# Side-chain preferences of a minibinder against the molybdopterin synthase catalytic subunit

The target was the catalytic subunit of molybdopterin synthase, an enzyme of molybdenum cofactor biosynthesis.

Target sequence: MSVELVNGPFDPWARLARAQANLTSQTQCGACAVFVGSMRDFNEGDAVNDMTLEHYPGMTERALSRIVAEAEERWPLGEALIAHRVGPITPGESIVLTAVWSAHREAAFAACRYLIEELKHRAPFWKKETLTAGGTRWVTRNTPAGDGTDQSAGASS

The starting binder, a minibinder of 64 residues, had the sequence: SKEKEKALKDADYHHKEFLEFAEEELEIIKKQKISGKEKAEKIKKLARFVKGATRATLAHRRRN

Structure prediction before any mutation:
């Protein structure tokens, strides 16, 4: 399974180790590129207590799987993985793991970057942030590329 | 600039793709072997999800 949604706290390092142990092409892969995104305690200049990532089950997995399939079509990969948390998240907790195994490092880096950038803009998550100052804010993950914001609480970084 | 125009065009494309995924989910629900009441409930939940996502996308564009 190249796409996994996690309904609670997860350890991206343990998940990565499990994926490595289960590789069927391990002796053919000289490179692994990894990205781990975590929740920050602020977004858009505001202090953030927590957030909840809403999604529609089934729809989310299909969107993420399309992104993985695109990466596998563009680069010669051994394995590609997205593990993404949903539901309530607090600052400092891991949100997303992307990992790519390939024979050579160029494909690994390029595909891992592709996974991160595409899911940041295309994954159908709906985000609600609870602000330290009070109140709540709904934020989309579909921020246009190049708008200059590092609003990773609204998107996986 | 050309980069900003491309970013806005890409955002429109990504929202269109989101709506395509929602349409696919609707077709899946229609084909399920479940009661009409259950189908209506699932469709209502999907519509609420799509409306919320669209509203936030529109609010973001107005801020920028």
């Amino acid at each position: 399974m190249s796409v996994e949604l996690v309904n609670g706290p997860f350890d991206p390092w343990a998940r990565l180790a499990r994926a490595q142990a289960n590789l069927t092409s391990q002796t053919q892969c000289g490179a692994c590129a990894v990205f781990v995104g975590s929740m920050r305690d602020f977004n858009e200049g505001d202090a953030v207590n927590d957030m909840t990532l809403e999604h529609y089950p089934g729809m989310t997995e299909r969107a993420l799987s399309r992104i993985v399939a695109e990466a596998e079509e563009r680069w010669p990969l051994g394995e590609a993985l997205i593990a993404h948390r949903v539901g309530p998240i607090t600052p400092g907790e891991s949100i997303v793991l992307t990992a790519v195994w390939s024979a050579h490092r160029e494909a690994a880096f390029a595909a891992c970057r592709y996974l991160i950038e595409e899911l940041k803009h295309r994954a159908p998550f709906w985000k609600k942030e609870t602000l330290t100052a009070g109140g709540t804010r709904w934020v989309t993950r579909n921020t246009p590329a190049g708008d200059g914001t590092d609003q990773s609480a609204g998107a996986s970084s | 600039s050309k980069e900003k125009e491309k970013a806005l065009k890409d955002a429109d494309y990504h929202h269109k793709e989101f709506l395509e995924f929602a349409e696919e989910e609707l077709e899946i629900i229609k084909k399920q072997k479940i009661s009409g009441k259950e189908k209506a409930e699932k469709i209502k939940k999907l519509a609420r999800f799509v409306k919320g996502a669209t509203r936030a996308t529109l609010a973001h564009r107005r801020r920028n």

The site on the target combined a helix bearing Met59, Arg62 and Arg66, the preceding loop around Tyr56, and a stretch from His121 through Pro124 to Trp126. It extended to a strand carrying Arg137 and Trp138 and a loop carrying Glu44. The binder lay across this surface with two helices.

All structures and binding outcomes described here were computed predictions, and none was measured experimentally. Each round made one substitution in the best binder so far, termed the reference, and was judged against it. A substitution was carried forward only if it ranked better.

## The central patch around target Met59 and Trp126

In round 1, Glu25Met was predicted to weaken binding. Glu25, on the binder's first helix, had rested against target Tyr56 and formed a salt bridge with target Arg62. With methionine, the binder could not be placed reliably. Methionine offers a long side chain but no charge, which suggested that the salt bridge mattered.

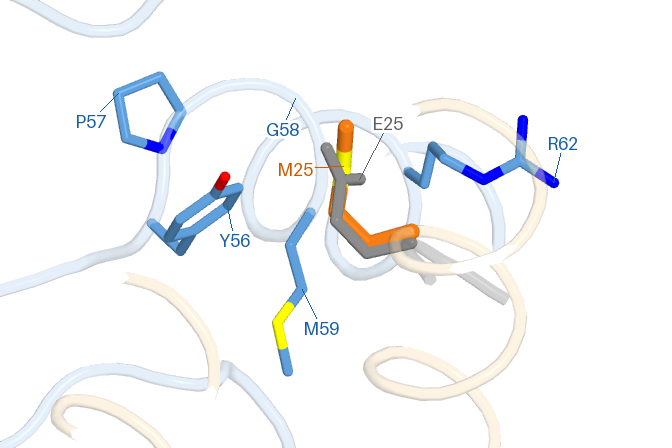
Glu25Met, with the old side chain in gray, the new one in orange, and target residues including Tyr56, Met59 and Arg62 in blue. Only one of the repeated predictions is pictured each time, with dashes for its possible hydrogen bonds; the text counts only contacts that most of the models share.

The Ala56Gln substitution of round 2 left predicted affinity about the same. On the second helix, alanine had touched target Trp126, and the longer glutamine also reached target Trp138 and Thr140. There appeared to be room for a larger residue, but the added contacts brought no clear benefit, and alanine stayed.

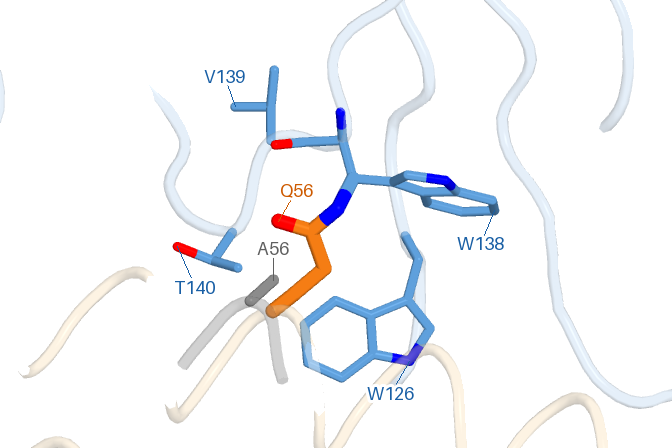
Ala56Gln beside target Trp126, Trp138, Val139 and Thr140.

Round 3 introduced Phe49Leu, and computed affinity worsened. Phe49 had projected from the binder's second helix onto target His55, Tyr56, Met59 and Trp126, whereas the leucine variant had no dependable binding mode. Since leucine is also hydrophobic, the size and flat face of the ring probably counted.

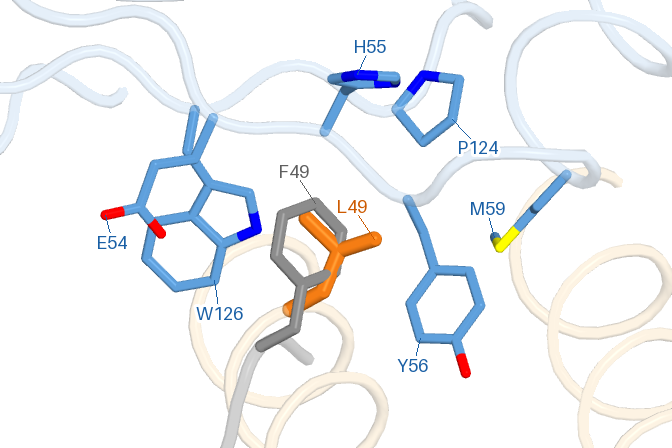
Phe49Leu among target residues including His55, Tyr56, Met59 and Trp126.

In round 4, Phe18Ile weakened modelled binding. The ring, on the first helix, had lain against target Met59 and Pro124, and its replacement left the binder's position uncertain. The shorter, branched isoleucine may have been unable to span those nonpolar residues as the helix then sat.

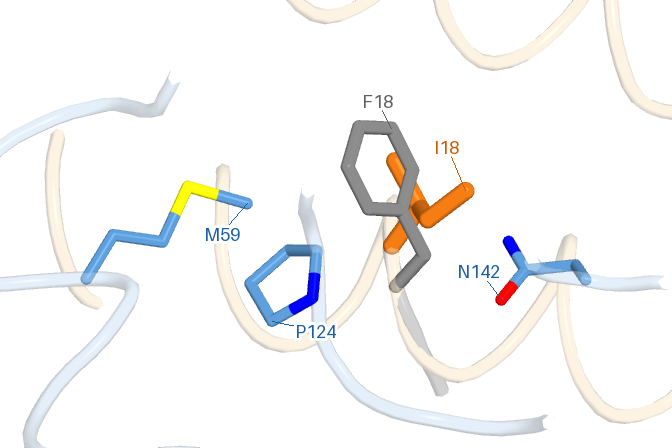
Phe18Ile, with the variant laid onto the earlier design's pose, near target Met59, Pro124 and Asn142.

## Charged and aromatic contacts along both helices

The Glu17Gly substitution of round 5 spared predicted affinity, without improving it. Binder Glu17, on the first helix, had formed salt bridges with target Arg66 and Arg122 while lying near the like charge of target Glu70. Glycine made no consistent contact, and the binder shifted. Its Phe49 reached target Glu54, while its Phe18 left target Met59 and its Phe21 and Glu24 lost polar links to target Arg62. The salt bridges of Glu17 thus seemed to give little net benefit, perhaps because repulsion offset them.

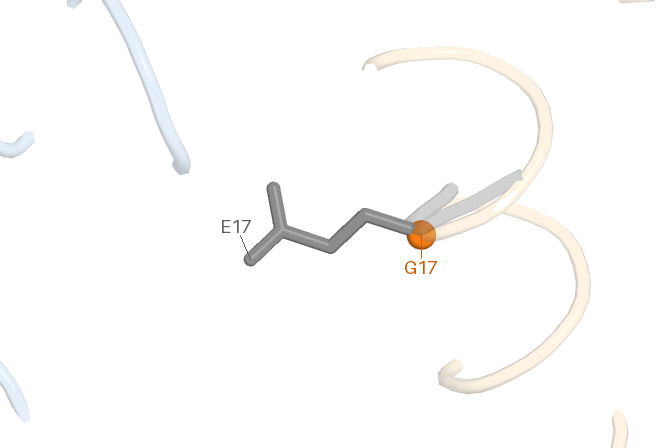
Glu17Gly, with the old binder laid onto the new pose and no target residue close enough to be drawn.

Round 6 brought Gly52Trp, and computed affinity was roughly maintained. Glycine, on the second helix, had only grazed target Trp126, whereas tryptophan lay against target Glu54, Trp126 and Trp138. As at binder position 56, covering more of this strand surface conferred no evident advantage, and the reference was unchanged.

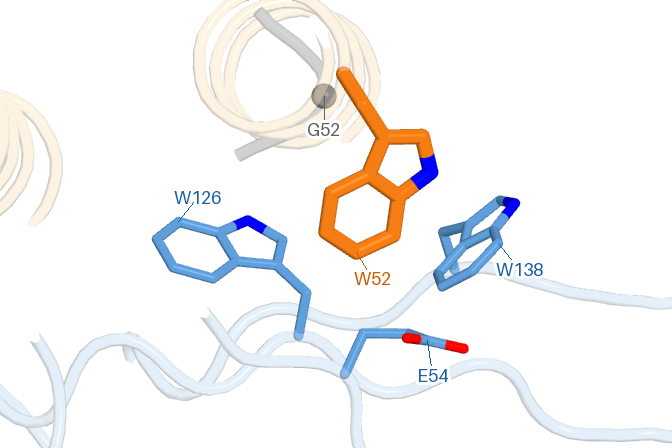
Gly52Trp beside target Glu54, Trp126 and Trp138.

In round 7, Glu25Gln was predicted to weaken binding. The contact with target Tyr56 and the salt bridge to target Arg62 gave way to a complex too uncertain to interpret. Glutamine nearly matches glutamate in shape and can still form hydrogen bonds, so this result pointed more directly than round 1 to the negative charge.

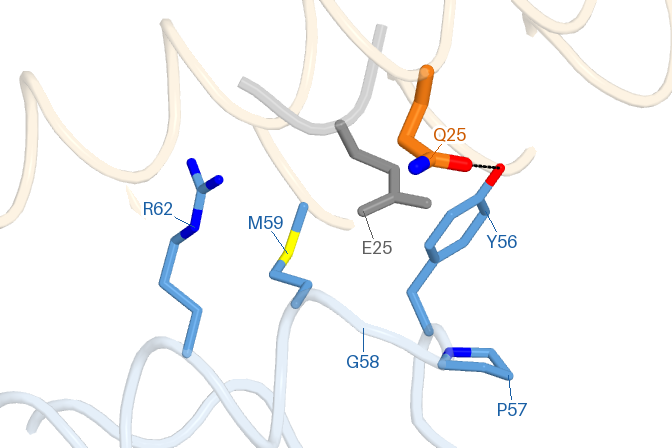
Glu25Gln near target residues including Tyr56, Met59 and Arg62.

The Phe49Ser substitution of round 8 compromised predicted affinity. Small, polar serine could hardly replace a ring that had met target His55, Tyr56, Met59 and Trp126, and no trustworthy arrangement emerged. Together with the leucine variant, this suggested a need for a large aromatic side chain.

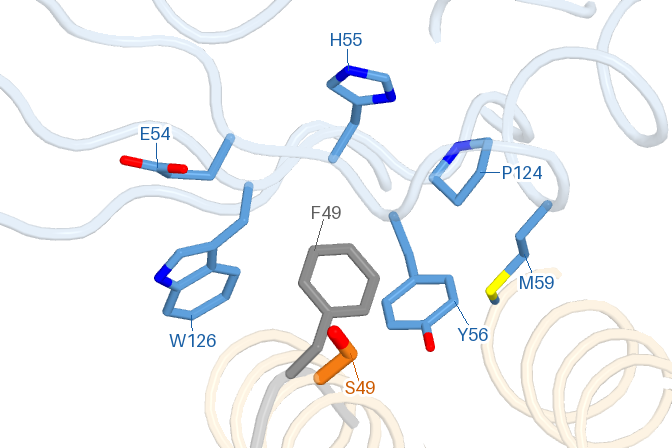
Phe49Ser, with the variant laid onto the earlier design's pose, near target His55, Tyr56, Met59 and Trp126.

Round 9 introduced Glu17Val, and computed affinity improved. Valine gave up the salt bridges to target Arg66 and Arg122, removed the like charge near target Glu70, and settled against Arg122. The binder shifted, bringing its Asp10 and Tyr13 against target His121 and letting its His14 hydrogen-bond to the backbone of target Ala123. Glycine had also removed the charge without any gain, so the benefit probably came from valine's nonpolar bulk and the new seating. This variant became the reference.

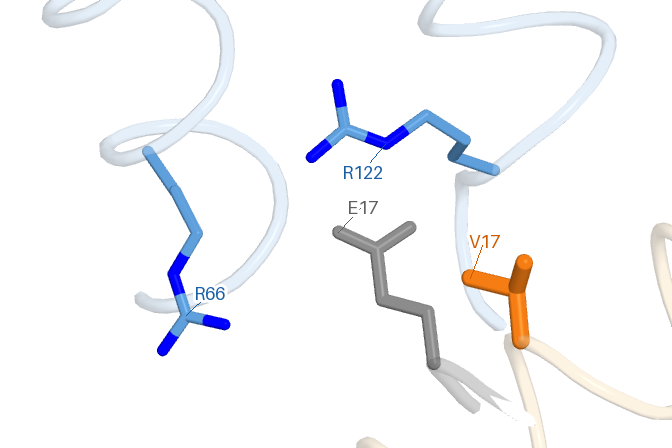
Glu17Val beside target Arg66 and Arg122.

In round 10, Leu46Val greatly weakened modelled binding. Leucine, on the second helix, had leaned on target Tyr56, and the valine variant could not be docked with confidence. Valine is shorter and less favorable in a helix, so lost reach, a less stable helix or both may have been responsible.

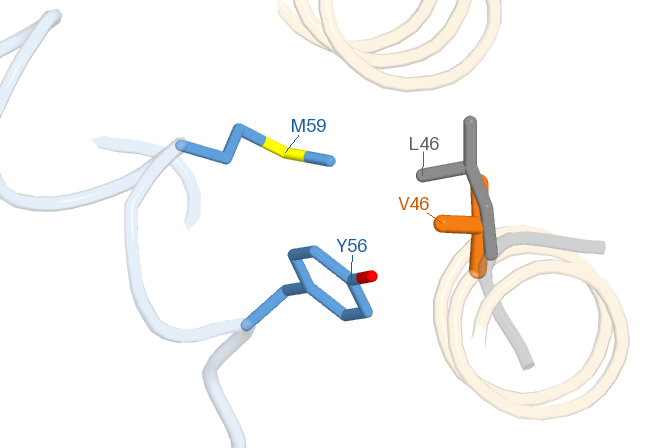
Leu46Val near target Tyr56 and Met59.

The Phe18Ile substitution, repeated in round 11, boosted predicted affinity and was carried forward. In the reference, phenylalanine had contacted target Met59, Pro124 and Trp126, of which isoleucine kept only Pro124, so the contacts alone did not explain the gain. The binder differed from that of round 4 only by Val17. The shift accompanying that neighbor may have made a compact side chain the better fit, a reminder that the effect of a substitution can depend on its background.

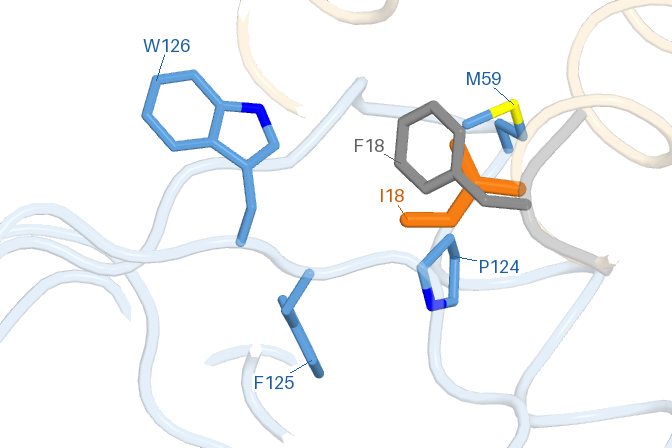
Phe18Ile near target Met59, Pro124, Phe125 and Trp126.

## The second helix, facing target Glu44 and Trp126

Round 12 brought Arg63Asp, and computed affinity worsened. Near the binder's C terminus, arginine had formed a salt bridge with target Glu44, hydrogen-bonded to the backbone of target Trp138 and lain against target Arg137 despite their like charges. Aspartate held no steady contact, plausibly because it is short and shares the charge of Glu44. Farther away, binder His14 gained target Phe125, but binder Asp10 and His14 lost target His121, and binder Tyr13 lost target Arg122.

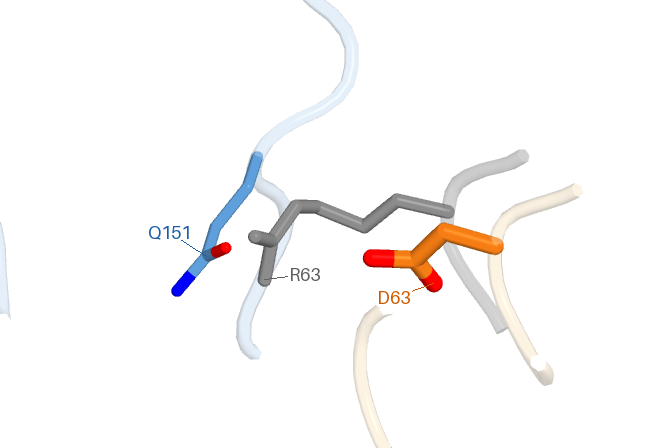
Arg63Asp, with the old binder laid onto the new pose, near target Gln151.

In round 13, Phe49Leu was predicted to weaken binding severely. Phenylalanine had by then contacted target Glu54, His55, Tyr56, Met59 and Trp126, with a backbone hydrogen bond to the last. Leucine again yielded no reliable complex, so the gains on the first helix had apparently not relaxed the need for this ring.

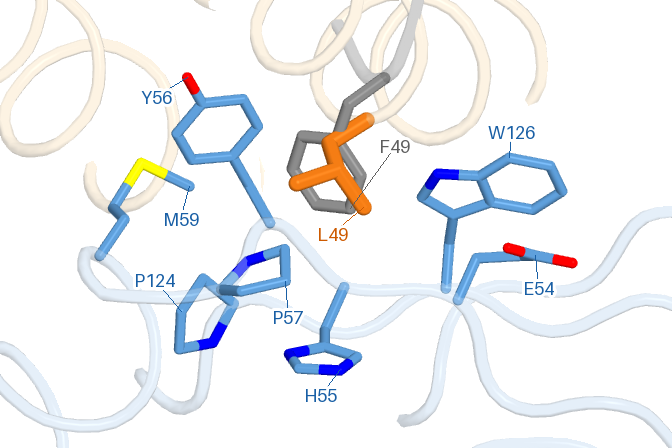
Phe49Leu, with the variant laid onto the earlier design's pose, near target Glu54, His55, Tyr56, Met59 and Trp126.

The His60Phe substitution of round 14 raised predicted affinity and entered the reference. Histidine, late in the second helix, had only brushed target Glu44 and Thr140. Phenylalanine added an equally faint contact with target Trp138, while binder His14 lost its contact with target His121. These marginal changes did not account for the improvement.

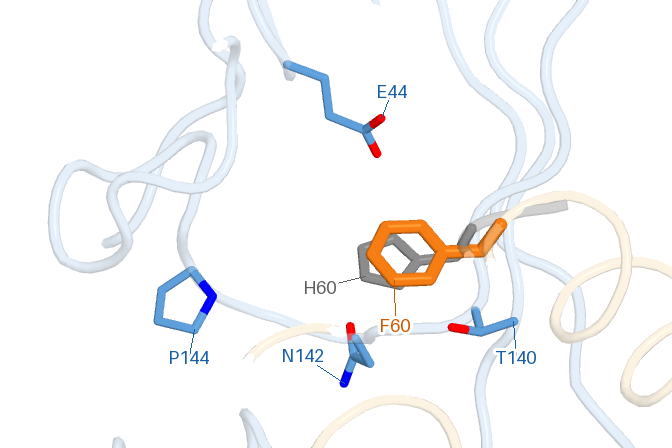
His60Phe near target Glu44, Thr140, Asn142 and Pro144.

## The target's helical face and the rim of the site

Round 15 introduced Phe21Trp, and computed affinity improved. Phenylalanine, on the first helix, had lain against target Met59, Ala63 and Arg66, with a backbone hydrogen bond to target Arg62. Tryptophan lost that bond but kept the packing, reached target Pro124 and hydrogen-bonded to the backbone of target Arg122. Its larger ring and NH donor probably helped it bridge these parts of the site.

Elsewhere, binder Leu46 gained target Met59 and binder Phe49 gained target Pro124. Salt bridges from binder Asp10 to target Arg141 and from binder Glu24 to target Arg62 were lost, as was a hydrogen bond from binder His14 to the backbone of target Phe125. Trp21 was carried forward.

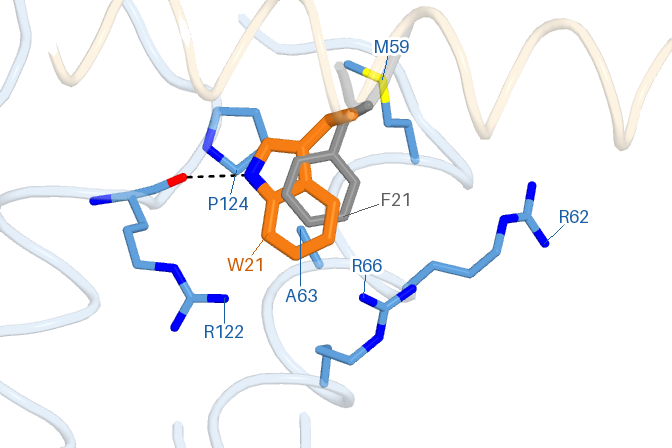
Phe21Trp among target Met59, Arg62, Ala63, Arg66, Arg122 and Pro124.

In round 16, Thr57Tyr had no appreciable effect on modelled binding and was not kept. Either residue at this second-helix position merely skimmed target Thr140, which may explain the tolerance. Binder His14 regained target His121, while binder Phe60 lost contact with target Glu44.

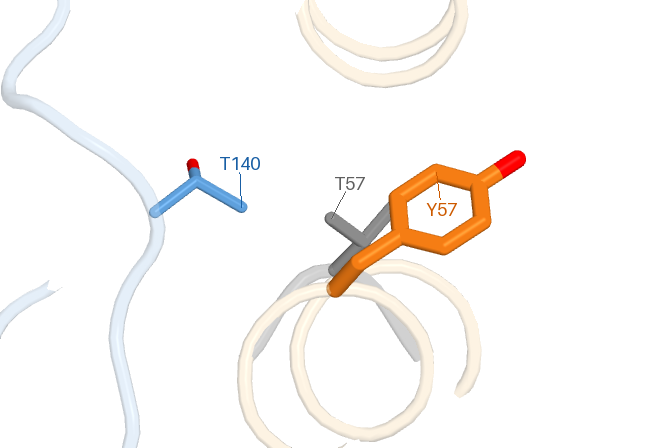
Thr57Tyr beside target Thr140.

The Glu25Val substitution of round 17 compromised predicted affinity. Valine preserved the contacts with target Tyr56 and Met59 but lacked the salt bridge to target Arg62. Binder Trp21 came against Arg62 and lost its links to target Arg122 and Pro124, while binder His14 exchanged target Arg122 for Phe125. As with methionine and glutamine, the missing charge was the likeliest cause.

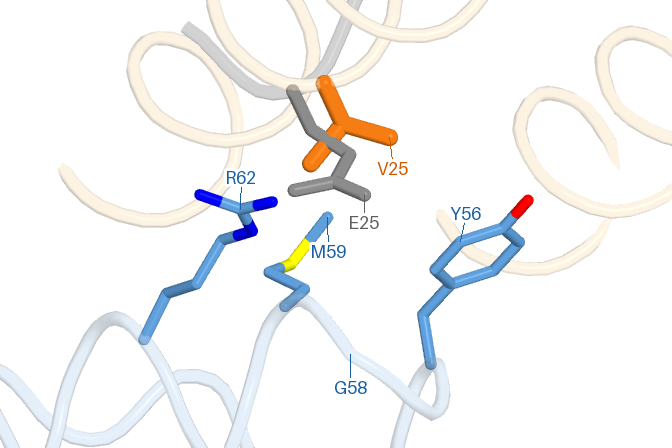
Glu25Val near target Tyr56, Gly58, Met59 and Arg62.

Round 18 brought Arg63Ile, and computed affinity worsened. Arginine's interactions with target Glu44, Arg137 and Trp138 were replaced by glancing contacts with target Gln151, Ser152 and Ala153. Binder His14 gained a hydrogen bond to the backbone of target Phe125, but it and binder Tyr13 left target Arg122, and binder Leu46 left target Met59. Since both a neutral and an acidic replacement ranked lower, the loss of arginine's own interactions seemed a better explanation than repulsion alone.

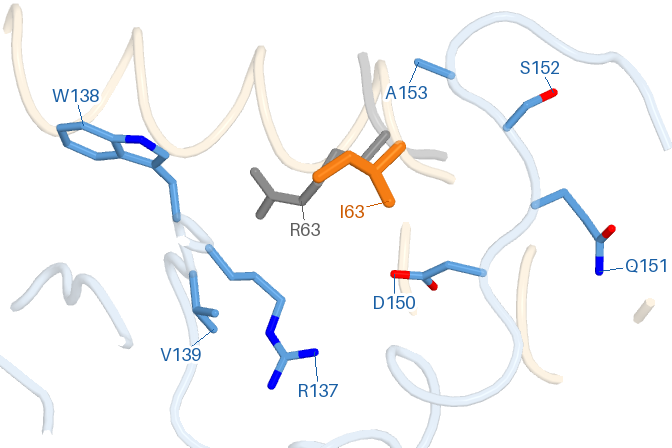
Arg63Ile near target residues including Arg137, Trp138, Gln151, Ser152 and Ala153.

## The interface as a whole

The best design was the variant from round 15, which combined Glu17Val, Phe18Ile, Phe21Trp and His60Phe. Its predicted binding ranked far above that of the starting binder, and its interface was modelled with confidence.

Final sequence: SKEKEKALKDADYHHKVILEWAEEELEIIKKQKISGKEKAEKIKKLARFVKGATRATLAFRRRN

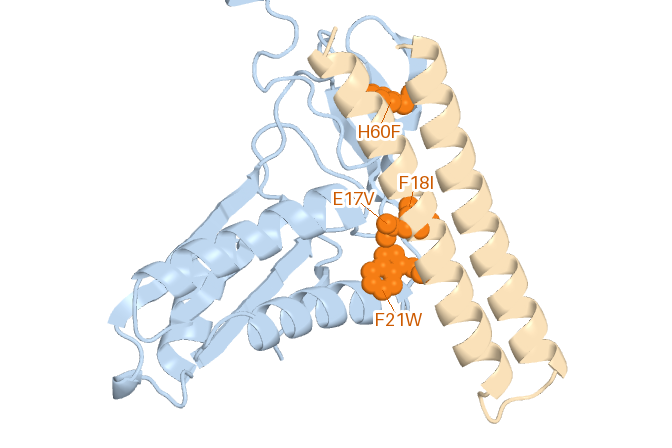
The whole final complex, with the target in pale blue, the binder in pale orange and the side chains that differ from the start as orange spheres.

The predictions favored a hydrophobic center with a charged anchor on either side. At the center, they preferred phenylalanine at binder position 49 against target Tyr56, Met59 and Trp126, leucine at 46 against target Tyr56, and tryptophan at 21 between the target's Met59 helix and Pro124. The favored anchors were glutamate at 25, paired with target Arg62, and arginine at 63, paired with target Glu44. Compact, branched side chains suited binder positions 17 and 18 beside target Arg122 and Pro124, although isoleucine at 18 helped only once valine occupied 17. Phenylalanine was preferred to histidine at 60 for reasons that remained unclear.

Larger side chains at binder positions 52, 56 and 57 were tolerated but earned nothing in predicted binding. The changes to avoid, according to the predictions, were removing the ring at 49, shortening the leucine at 46, and giving up the negative charge at 25 or the arginine at 63.